Engineer: The target is acyl carrier protein from Geobacteraceae: MNREQISAEFGEILSSLLPGCGPVFGADQHLQRDLGLDSTQFVQLVVACEQRFDLQVSDAEILRLRTVGDCIAYLCRQRGV

The starting antibody Fv, numbered sequentially along each chain, is: VH: EVQLVQSGAEVKKPGASVKVSCKASGYTFTSSEMHWVRQAPGQGLEWMGRIIIGNGDTNYAQKFQGRVTMTRDTSISTAYMELSRLRSDDTAVYYCARNRLDYWGQGTLVTVSS VL: QSVLTQPPSVSEAPRQRVTISCSGSSSFGDLPLVHWYQQLPGKAPKLLIYYINQRPAGVSDRFSGSKSGTSASLAISGLQSEDEADYYCAAFNLSIEAYVFGGGTKLTVL

A model of the two together, with the target as the first chain:
């Protein structure tokens, strides 16, 4: 799976949580401030990503993921892309 | 199935050091973190620090900085926690726990008595 | 200071429902990644609930979690005598880069 495929998969997950948004998101968009995710939606995003990409994300890393770009970069690092 | 098996109970004198081991199985050890948490008799849980197994990077709670050392040996899937300059209030059960503390070892009682 | 506050004890009759609260100090923010642990007497803690309300495989659906503001709650329905244990909340505090545990809540089933 390459970076473009990872970005597309992430965008689909995020879009499913935000009706009328995406599936293409700007890397600088902030999950809470710009996209309006509340705590429940944020947990849903994390769980969906862990399931879709078959990984566990540490709490420290999750709390550092603030923008769409942060999330995609993290997923790419986990996949060696 | 994930298992974390710790070394046996220890009795130490004040001023000594203790090194507790935690052997992991049932998952990819090198892609994980190991945390250490202790519990004094009748008290709550206290986080001591963690090691990132893949690269050996550590982060310790301020209270233990300078007295604790966390290491690992990836060839035998084992993490270690060493606490030095022991004192009586270090008497506790010491636990290893992986990642976001989802699986815990059985605990190791360390008794420090003068 | 980074603190998670729990009531020291709660009690309720068999087959009833009990809730255990966990309130975070301001340094935690809104507590999006609260975990709950059960510790039976003489045993290691066991994960019951992670990420506020997610239940691991093998954990009974009698256990559930929720959050309101800076406060999280564990609910246990259909109380049974084997639920008597200590219950801890935990959260990672990014500003000190450490896990913090609540003081624990002893549940008695009367």
């Amino acid at each position: 799976m390459n970076r473009e495929q990872i970005s597309a998969e992430f965008g689909e997950i995020l879009s499913s949580l935000l009706p009328g948004c995406g599936p293409v998101f700007g890397a600088d968009q902030h999950l809470q401030r710009d996209l309006g995710l509340d705590s429940t939606q944020f947990v849903q995003l994390v769980v969906a990503c862990e399931q879709r990409f078959d990984l566990q994300v540490s709490d420290a890393e999750i709390l550092r993921l603030r923008t769409v770009g942060d999330c995609i970069a993290y997923l790419c690092r986990q996949r060696g892309v | 199935e994930v298992q974390l098996v710790q070394s046996g109970a220890e009795v130490k004198k004040p001023g000594a050091s203790v090194k507790v081991s935690c052997k992991a199985s049932g998952y990819t050890f090198t892609s994980s973190e190991m945390h250490w948490v202790r519990q004094a008799p009748g008290q709550g849980l206290e986080w001591m620090g963690r090691i990132i197994i893949g690269n050996g990077d550590t982060n310790y709670a301020q209270k233990f900085q300078g007295r604790v050392t966390m290491t690992r040996d990836t060839s035998i899937s084992t993490a270690y926690m060493e606490l030095s300059r022991l004192r009586s209030d270090d008497t506790a059960v010491y636990y290893c726990a992986r990642n976001r503390l989802d699986y815990w070892g059985q605990g190791t009682l360390v008794t420090v008595s003068s | 200071q980074s603190v998670l506050t729990q009531p020291p004890s709660v009690s309720e009759a068999p087959r009833q429902r009990v809730t255990i609260s966990c309130s975070g100090s301001s340094s935690f923010g809104d507590l999006p990644l609260v975990h709950w642990y059960q510790q039976l007497p003489g045993k290691a803690p066991k994960l019951l609930i992670y990420y506020i309300n997610q239940r691991p495989a093998g954990v009974s659906d009698r256990f559930s979690g929720s959050k309101s503001g800076t406060s999280a709650s564990l609910a246990i329905s259909g109380l049974q005598s084997e639920d008597e244990a200590d219950y801890y909340c935990a959260a990672f505090n990014l500003s000190i880069e450490a896990y913090v545990f609540g003081g624990g809540t002893k549940l008695t089933v009367l």

Analyst: Every structure and change in binding described here is computed rather than measured.

Engineer: Would light-chain Leu33His with Tyr99Lys likely compromise the antibody's hold on the target?

Analyst: Yes, a weaker hold is predicted, so the starting design remains the template. Histidine keeps leucine's contacts with target Ile62 and Leu63 but trades Asp59 for Phe42. Lysine forms a salt bridge to target Asp59, replacing tyrosine's hydrogen bond and packing. The new charge pair apparently cannot offset the losses.

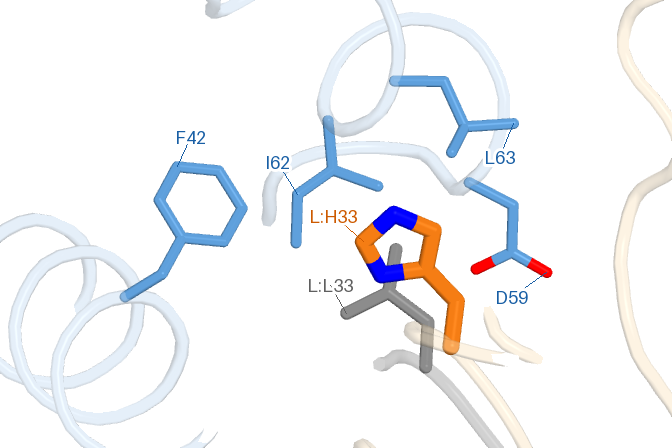
Light-chain Leu33His, old side chain gray and new orange, with target Phe42, Asp59, Ile62 and Leu63 in blue. In every panel, a dashed line is a polar contact in that particular model; only those that persist from model to model count as bonds in the text.

Engineer: How does light-chain Tyr51Ala with Tyr99Ser affect binding?

Analyst: Negatively, by prediction. Tyr51 covers target Val43, Val46, Val47 and Ile62 and hydrogen-bonds to Glu50, whereas alanine reaches only Val43. Serine loses target Asp59. Both small side chains probably leave too much surface uncovered.

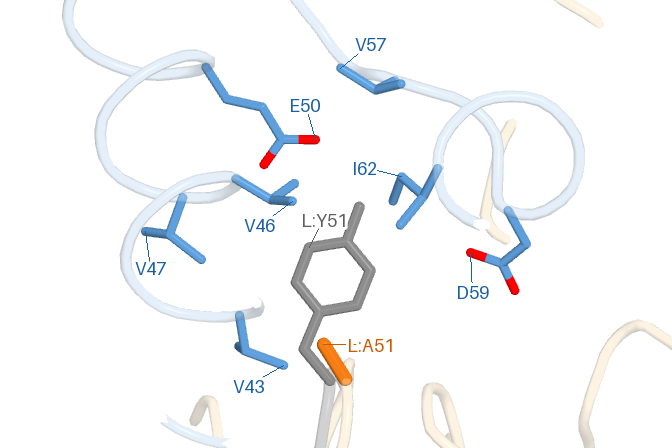
Light-chain Tyr51Ala with target Val43, Val46, Val47, Glu50 and Ile62.

Engineer: Any binding penalty from light-chain Pro32Leu with Asn93Ser?

Analyst: None predicted, and no bonus either, so neither is kept. Neither new side chain steadily touches the target. Light-chain Leu31 gains packing while Leu33 and Tyr51 lose some, which may even out.

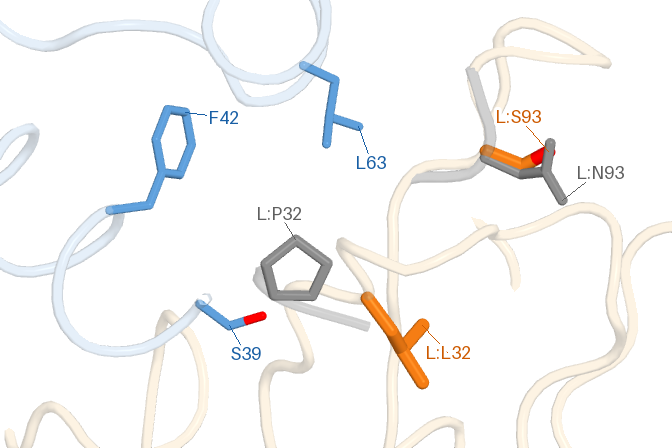
Light-chain Pro32Leu and Asn93Ser with target Ser39, Phe42 and Leu63.

Engineer: Would heavy-chain Asn99Leu with light-chain Tyr51Arg loosen the hold?

Analyst: Unlikely; it is predicted to tighten, and this mutant becomes the template. Leucine exchanges a hydrogen bond to target Gln56 for packing against Gln56 and Ser58. Arginine gives up much of tyrosine's hydrophobic contact but keeps target Val43, forms a salt bridge with Glu50 and hydrogen-bonds to the Val57 backbone. A positive charge plausibly suits this acidic spot, though either mutation could carry the gain.

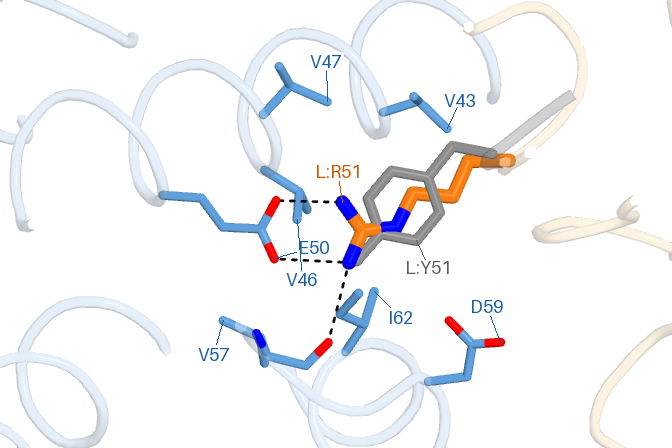
Light-chain Tyr51Arg with target Val43, Val46, Val47, Glu50, Val57 and Ile62.

Engineer: What's the effect of light-chain Ile52Ser with Gln54Ile?

Analyst: Neutral, as modelled, so the template stands. Serine loses isoleucine's contact with target Ser39, and the new Ile54 only grazes target Val43 and Val47, where glutamine rests. Those lost contacts don't explain the unchanged result.

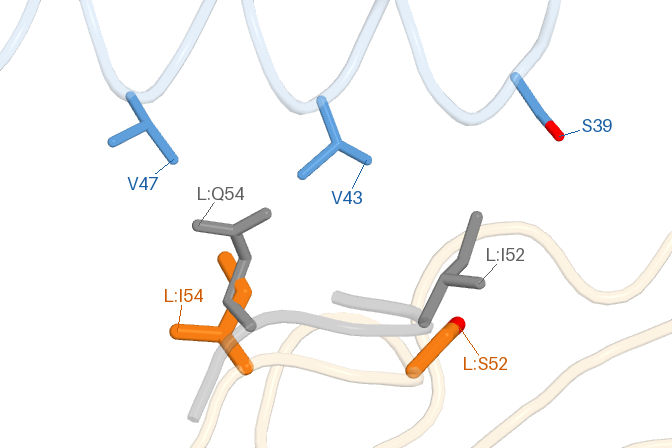
Light-chain Gln54Ile and Ile52Ser with target Ser39, Val43 and Val47.

Engineer: Is there a penalty for light-chain Asn53Ile with Tyr99Leu?

Analyst: Yes, a predicted penalty. Position 53 only brushes target Thr40 either way, while leucine loses tyrosine's packing and hydrogen bond with target Asp59. That loss seems the likelier cause, since leucine has no hydroxyl to offer a carboxylate.

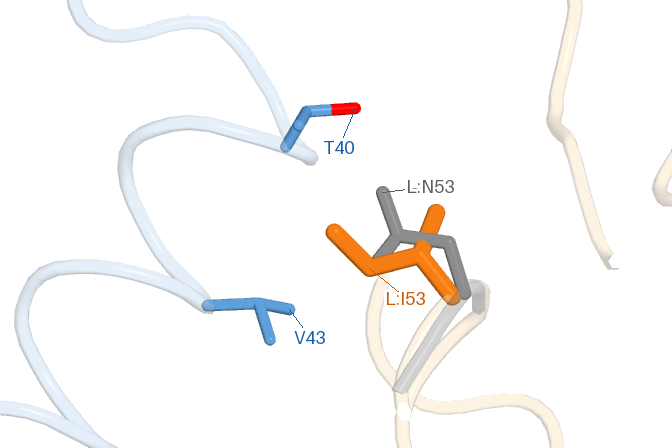
Light-chain Asn53Ile with target Thr40 and Val43.

Engineer: Would light-chain Leu33Ile with Ile52Gln compromise the hold?

Analyst: Yes, it is expected to weaken. Ile33 meets the same target residues as leucine, namely Asp59, Ile62 and Leu63, though its earlier branching may fit them less well. Glutamine gives up target Ser39 and merely skims Val43.

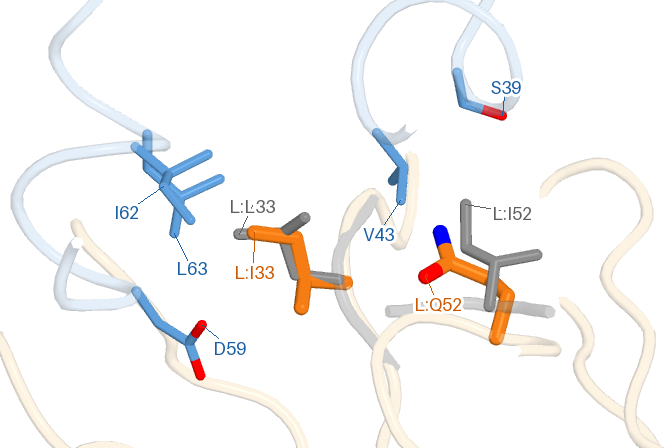
Light-chain Leu33Ile and Ile52Gln with target Ser39, Val43, Asp59, Ile62 and Leu63.

Engineer: A verdict on the effect of light-chain Pro32Asp with Phe92Tyr?

Analyst: Neutral, by prediction, and neither carries forward. The template's proline lies against target Leu63; aspartate instead hydrogen-bonds to target Gln32 and Ser39. Tyrosine preserves phenylalanine's contacts with target Asp59, Ala60 and Leu63, suggesting that either ring fits.

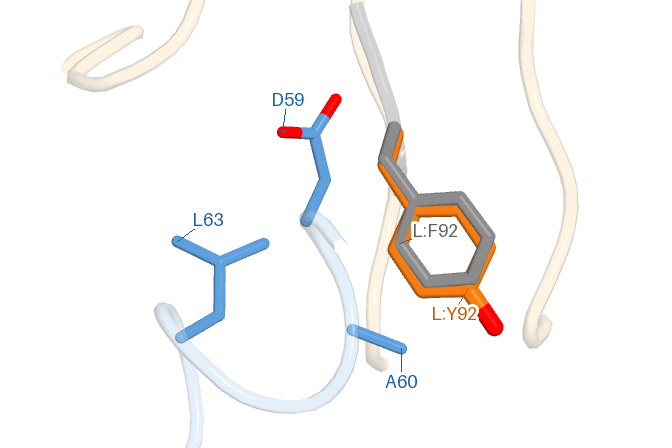
Light-chain Phe92Tyr with target Asp59, Ala60 and Leu63.

Engineer: Any penalty from light-chain Pro32Leu with Ile52Arg?

Analyst: Yes, computed binding is weaker. Position 32 shifts from target Leu63 to Ser39, Phe42 and Val43, while arginine hardly reaches Ser39. Pro32Leu appears in an earlier neutral mutant, which casts suspicion on the long, charged arginine, although the template differs.

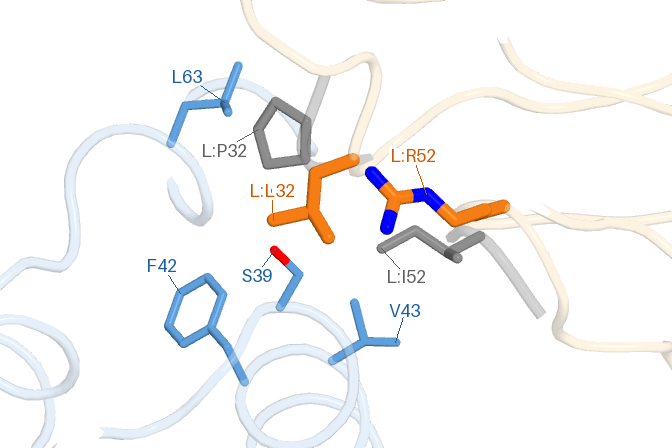
Light-chain Pro32Leu and Ile52Arg with target Ser39, Phe42, Val43 and Leu63.

Engineer: Is light-chain Leu33Ile with Asn53Ser likely to weaken the hold?

Analyst: Yes, that is the prediction. Isoleucine retains target Ile62 and Leu63 but loses Asp59, and serine drops a faint contact with target Thr40. A second setback involving Leu33Ile suggests that leucine's shape matters, though neither mutant isolates it.

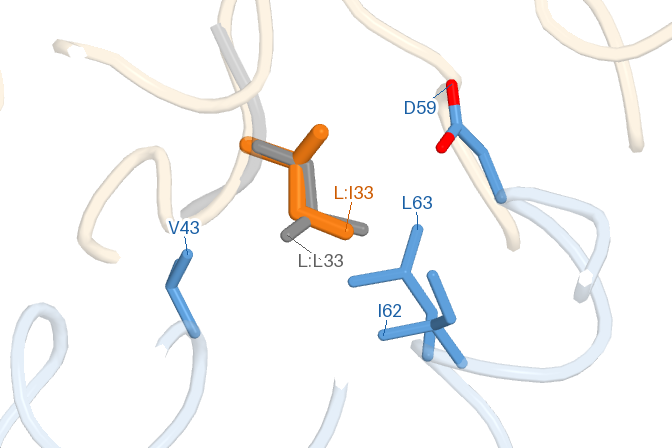
Light-chain Leu33Ile with target Val43, Asp59, Ile62 and Leu63.

Engineer: Briefly, what's the effect of heavy-chain Glu33Tyr with light-chain Phe92Lys?

Analyst: Strongly negative, by prediction. In the template, the glutamate only grazes target Ser58, while the phenylalanine covers target Asp59, Ala60 and Leu63. Losing that ring could be costly, but the mutant cannot be placed reliably on the target, so its contacts are unknown.

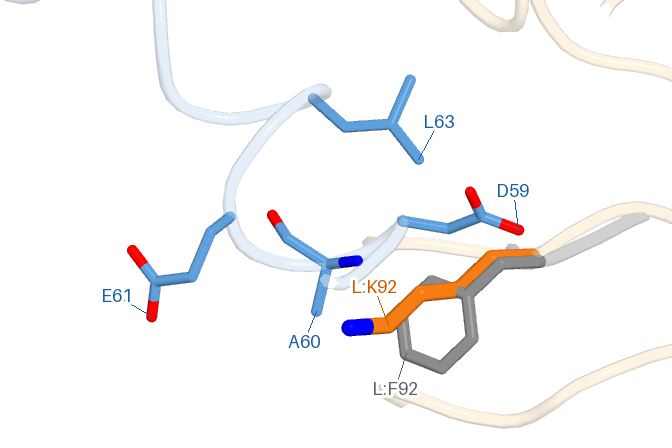
Light-chain Phe92Lys, laid onto the template's pose, with target Asp59, Ala60, Glu61 and Leu63.

Engineer: Does light-chain Leu33Met with His35Tyr carry a penalty?

Analyst: Yes, a large predicted one. Methionine keeps target Asp59 but leaves Ile62 and Leu63 for Phe42 and Val43. Tyrosine preserves histidine's hydrogen bond to target Asp59 and adds packing. The bigger ring may crowd the site, and leaving leucine's hydrophobic patch may add to the cost.

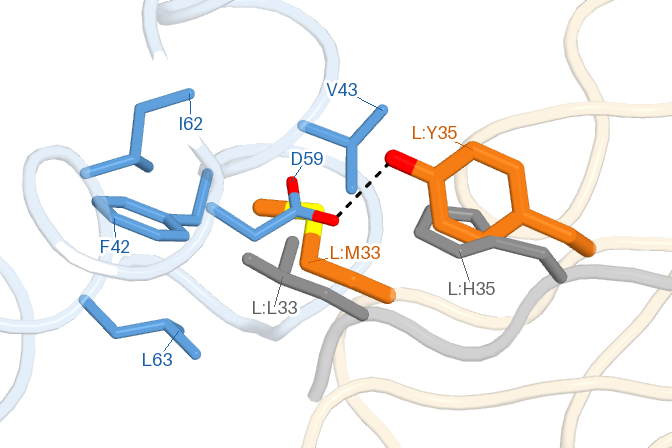
Light-chain Leu33Met and His35Tyr with target Phe42, Val43, Asp59, Ile62 and Leu63.

Engineer: Would heavy-chain Leu99Phe with light-chain His35Tyr compromise the hold?

Analyst: Yes, the modelled hold loosens. Phenylalanine adds target Val57 to leucine's Gln56 and Ser58, and tyrosine again bonds to and presses against target Asp59. The added contacts don't explain the decline; excess bulk is one possibility.

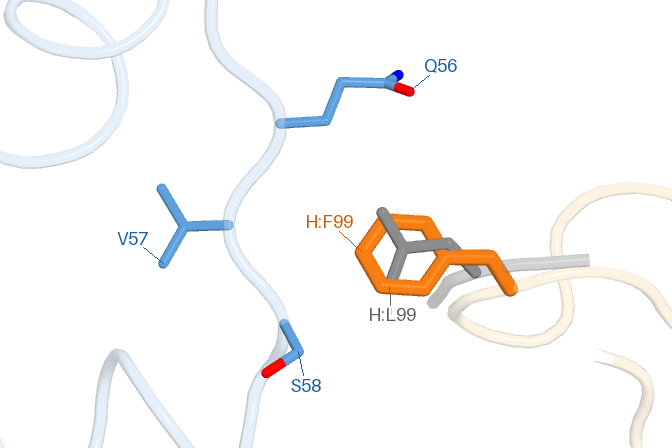
Heavy-chain Leu99Phe with target Gln56, Val57 and Ser58.

Engineer: What's the effect of light-chain Pro32Asp with Ile52Val?

Analyst: Negative, as computed. Aspartate swaps packing against target Leu63 for a hydrogen bond to Ser39. The shorter valine loses target Ser39, and light-chain Gln54 loses target Val43. The new bond probably fails to repay that packing.

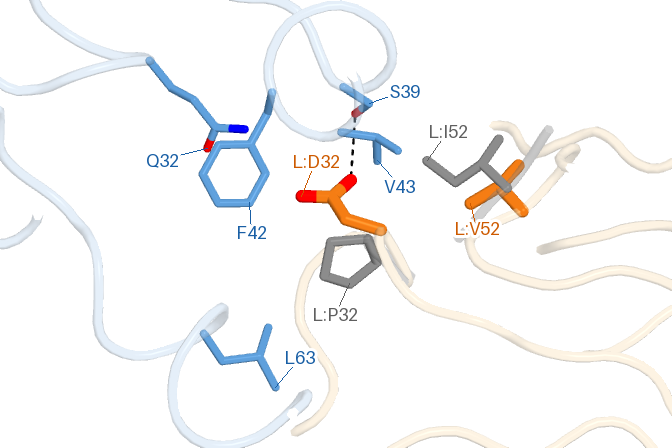
Light-chain Pro32Asp and Ile52Val with target Gln32, Ser39, Phe42, Val43 and Leu63.

Engineer: Any penalty from heavy-chain Arg100Asn with light-chain Gln54Leu?

Analyst: None; it's a predicted bonus, and this mutant becomes the template. Arginine's salt bridge to target Glu50 goes, but asparagine hydrogen-bonds to the backbone of target Val57 and Asp59 and nestles against Ser58 and Asp59. Light-chain Arg51 already pairs with that glutamate, perhaps making the lost bridge dispensable. Leucine keeps target Val43 and loses Val47; its share of the gain is unresolved.

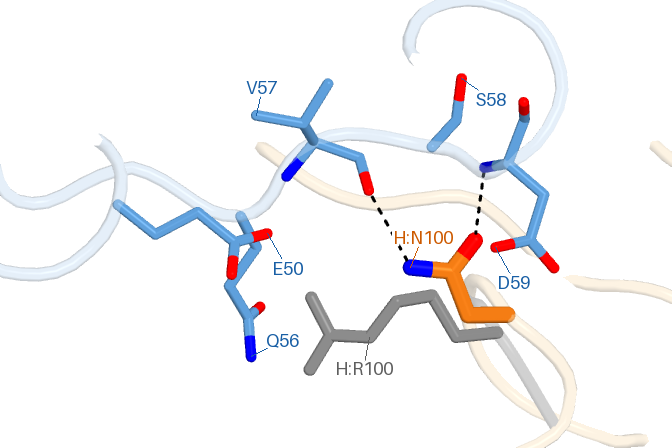
Heavy-chain Arg100Asn with target Glu50, Val57, Ser58 and Asp59.

Engineer: Would heavy-chain Glu33Asp with Asn100Leu weaken the hold?

Analyst: Yes, weaker binding is expected. Either acid at position 33 scarcely reaches target Ser58. Leucine's side chain cannot make asparagine's hydrogen bonds and only brushes target Val57 and Asp59, which probably accounts for the loss.

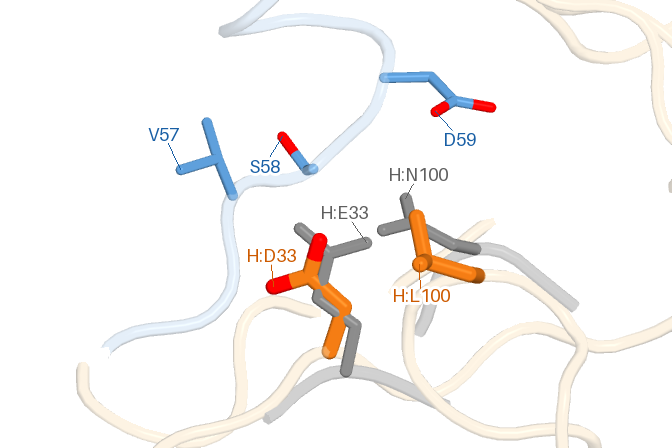
Heavy-chain Asn100Leu and Glu33Asp with target Val57, Ser58 and Asp59.

Engineer: Which design comes out best overall?

Analyst: The one carrying heavy-chain Asn99Leu and Arg100Asn with light-chain Tyr51Arg and Gln54Leu. It is predicted to bind far better than the start, with a confidently modelled interface: VH: EVQLVQSGAEVKKPGASVKVSCKASGYTFTSSEMHWVRQAPGQGLEWMGRIIIGNGDTNYAQKFQGRVTMTRDTSISTAYMELSRLRSDDTAVYYCARLNLDYWGQGTLVTVSS VL: QSVLTQPPSVSEAPRQRVTISCSGSSSFGDLPLVHWYQQLPGKAPKLLIYRINLRPAGVSDRFSGSKSGTSASLAISGLQSEDEADYYCAAFNLSIEAYVFGGGTKLTVL

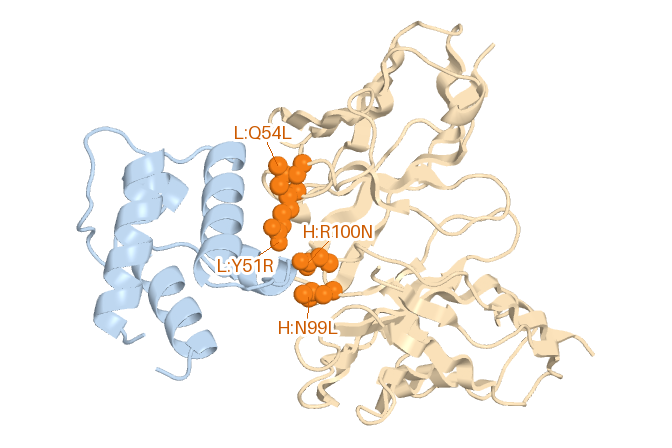
The final complex, target pale blue and antibody pale orange, with side chains that differ from the start as orange spheres.

Engineer: What does this target want from a binder?

Analyst: The predictions favor well-fitted polar partners for its acidic residues and exposed loop. Light-chain Arg51 supplies a positive charge for target Glu50, and light-chain His35 and Tyr99 hydrogen-bond to target Asp59. Along target Gln56 to Asp59, heavy-chain Leu99 provides aliphatic packing and heavy-chain Asn100 a short amide for the backbone.

They also favor hydrophobic cover on the helices: light-chain Leu33 over target Ile62 and Leu63, an aromatic ring at light-chain 92 over target Ala60 and Leu63, and light-chain Leu54 at target Val43. Around these, light-chain Pro32 and Leu94 meet target Leu63, light-chain Ile52 and Lys67 meet target Ser39, and light-chain Glu97 pairs with target Arg64, though positions 67, 94 and 97 are never varied.

The predictions discourage reshaping light-chain Leu33, enlarging light-chain His35, removing the rings at light-chain 92 and 99, or making heavy-chain Asn100 hydrophobic. Because the mutations all come in pairs, each single-position preference remains an inference.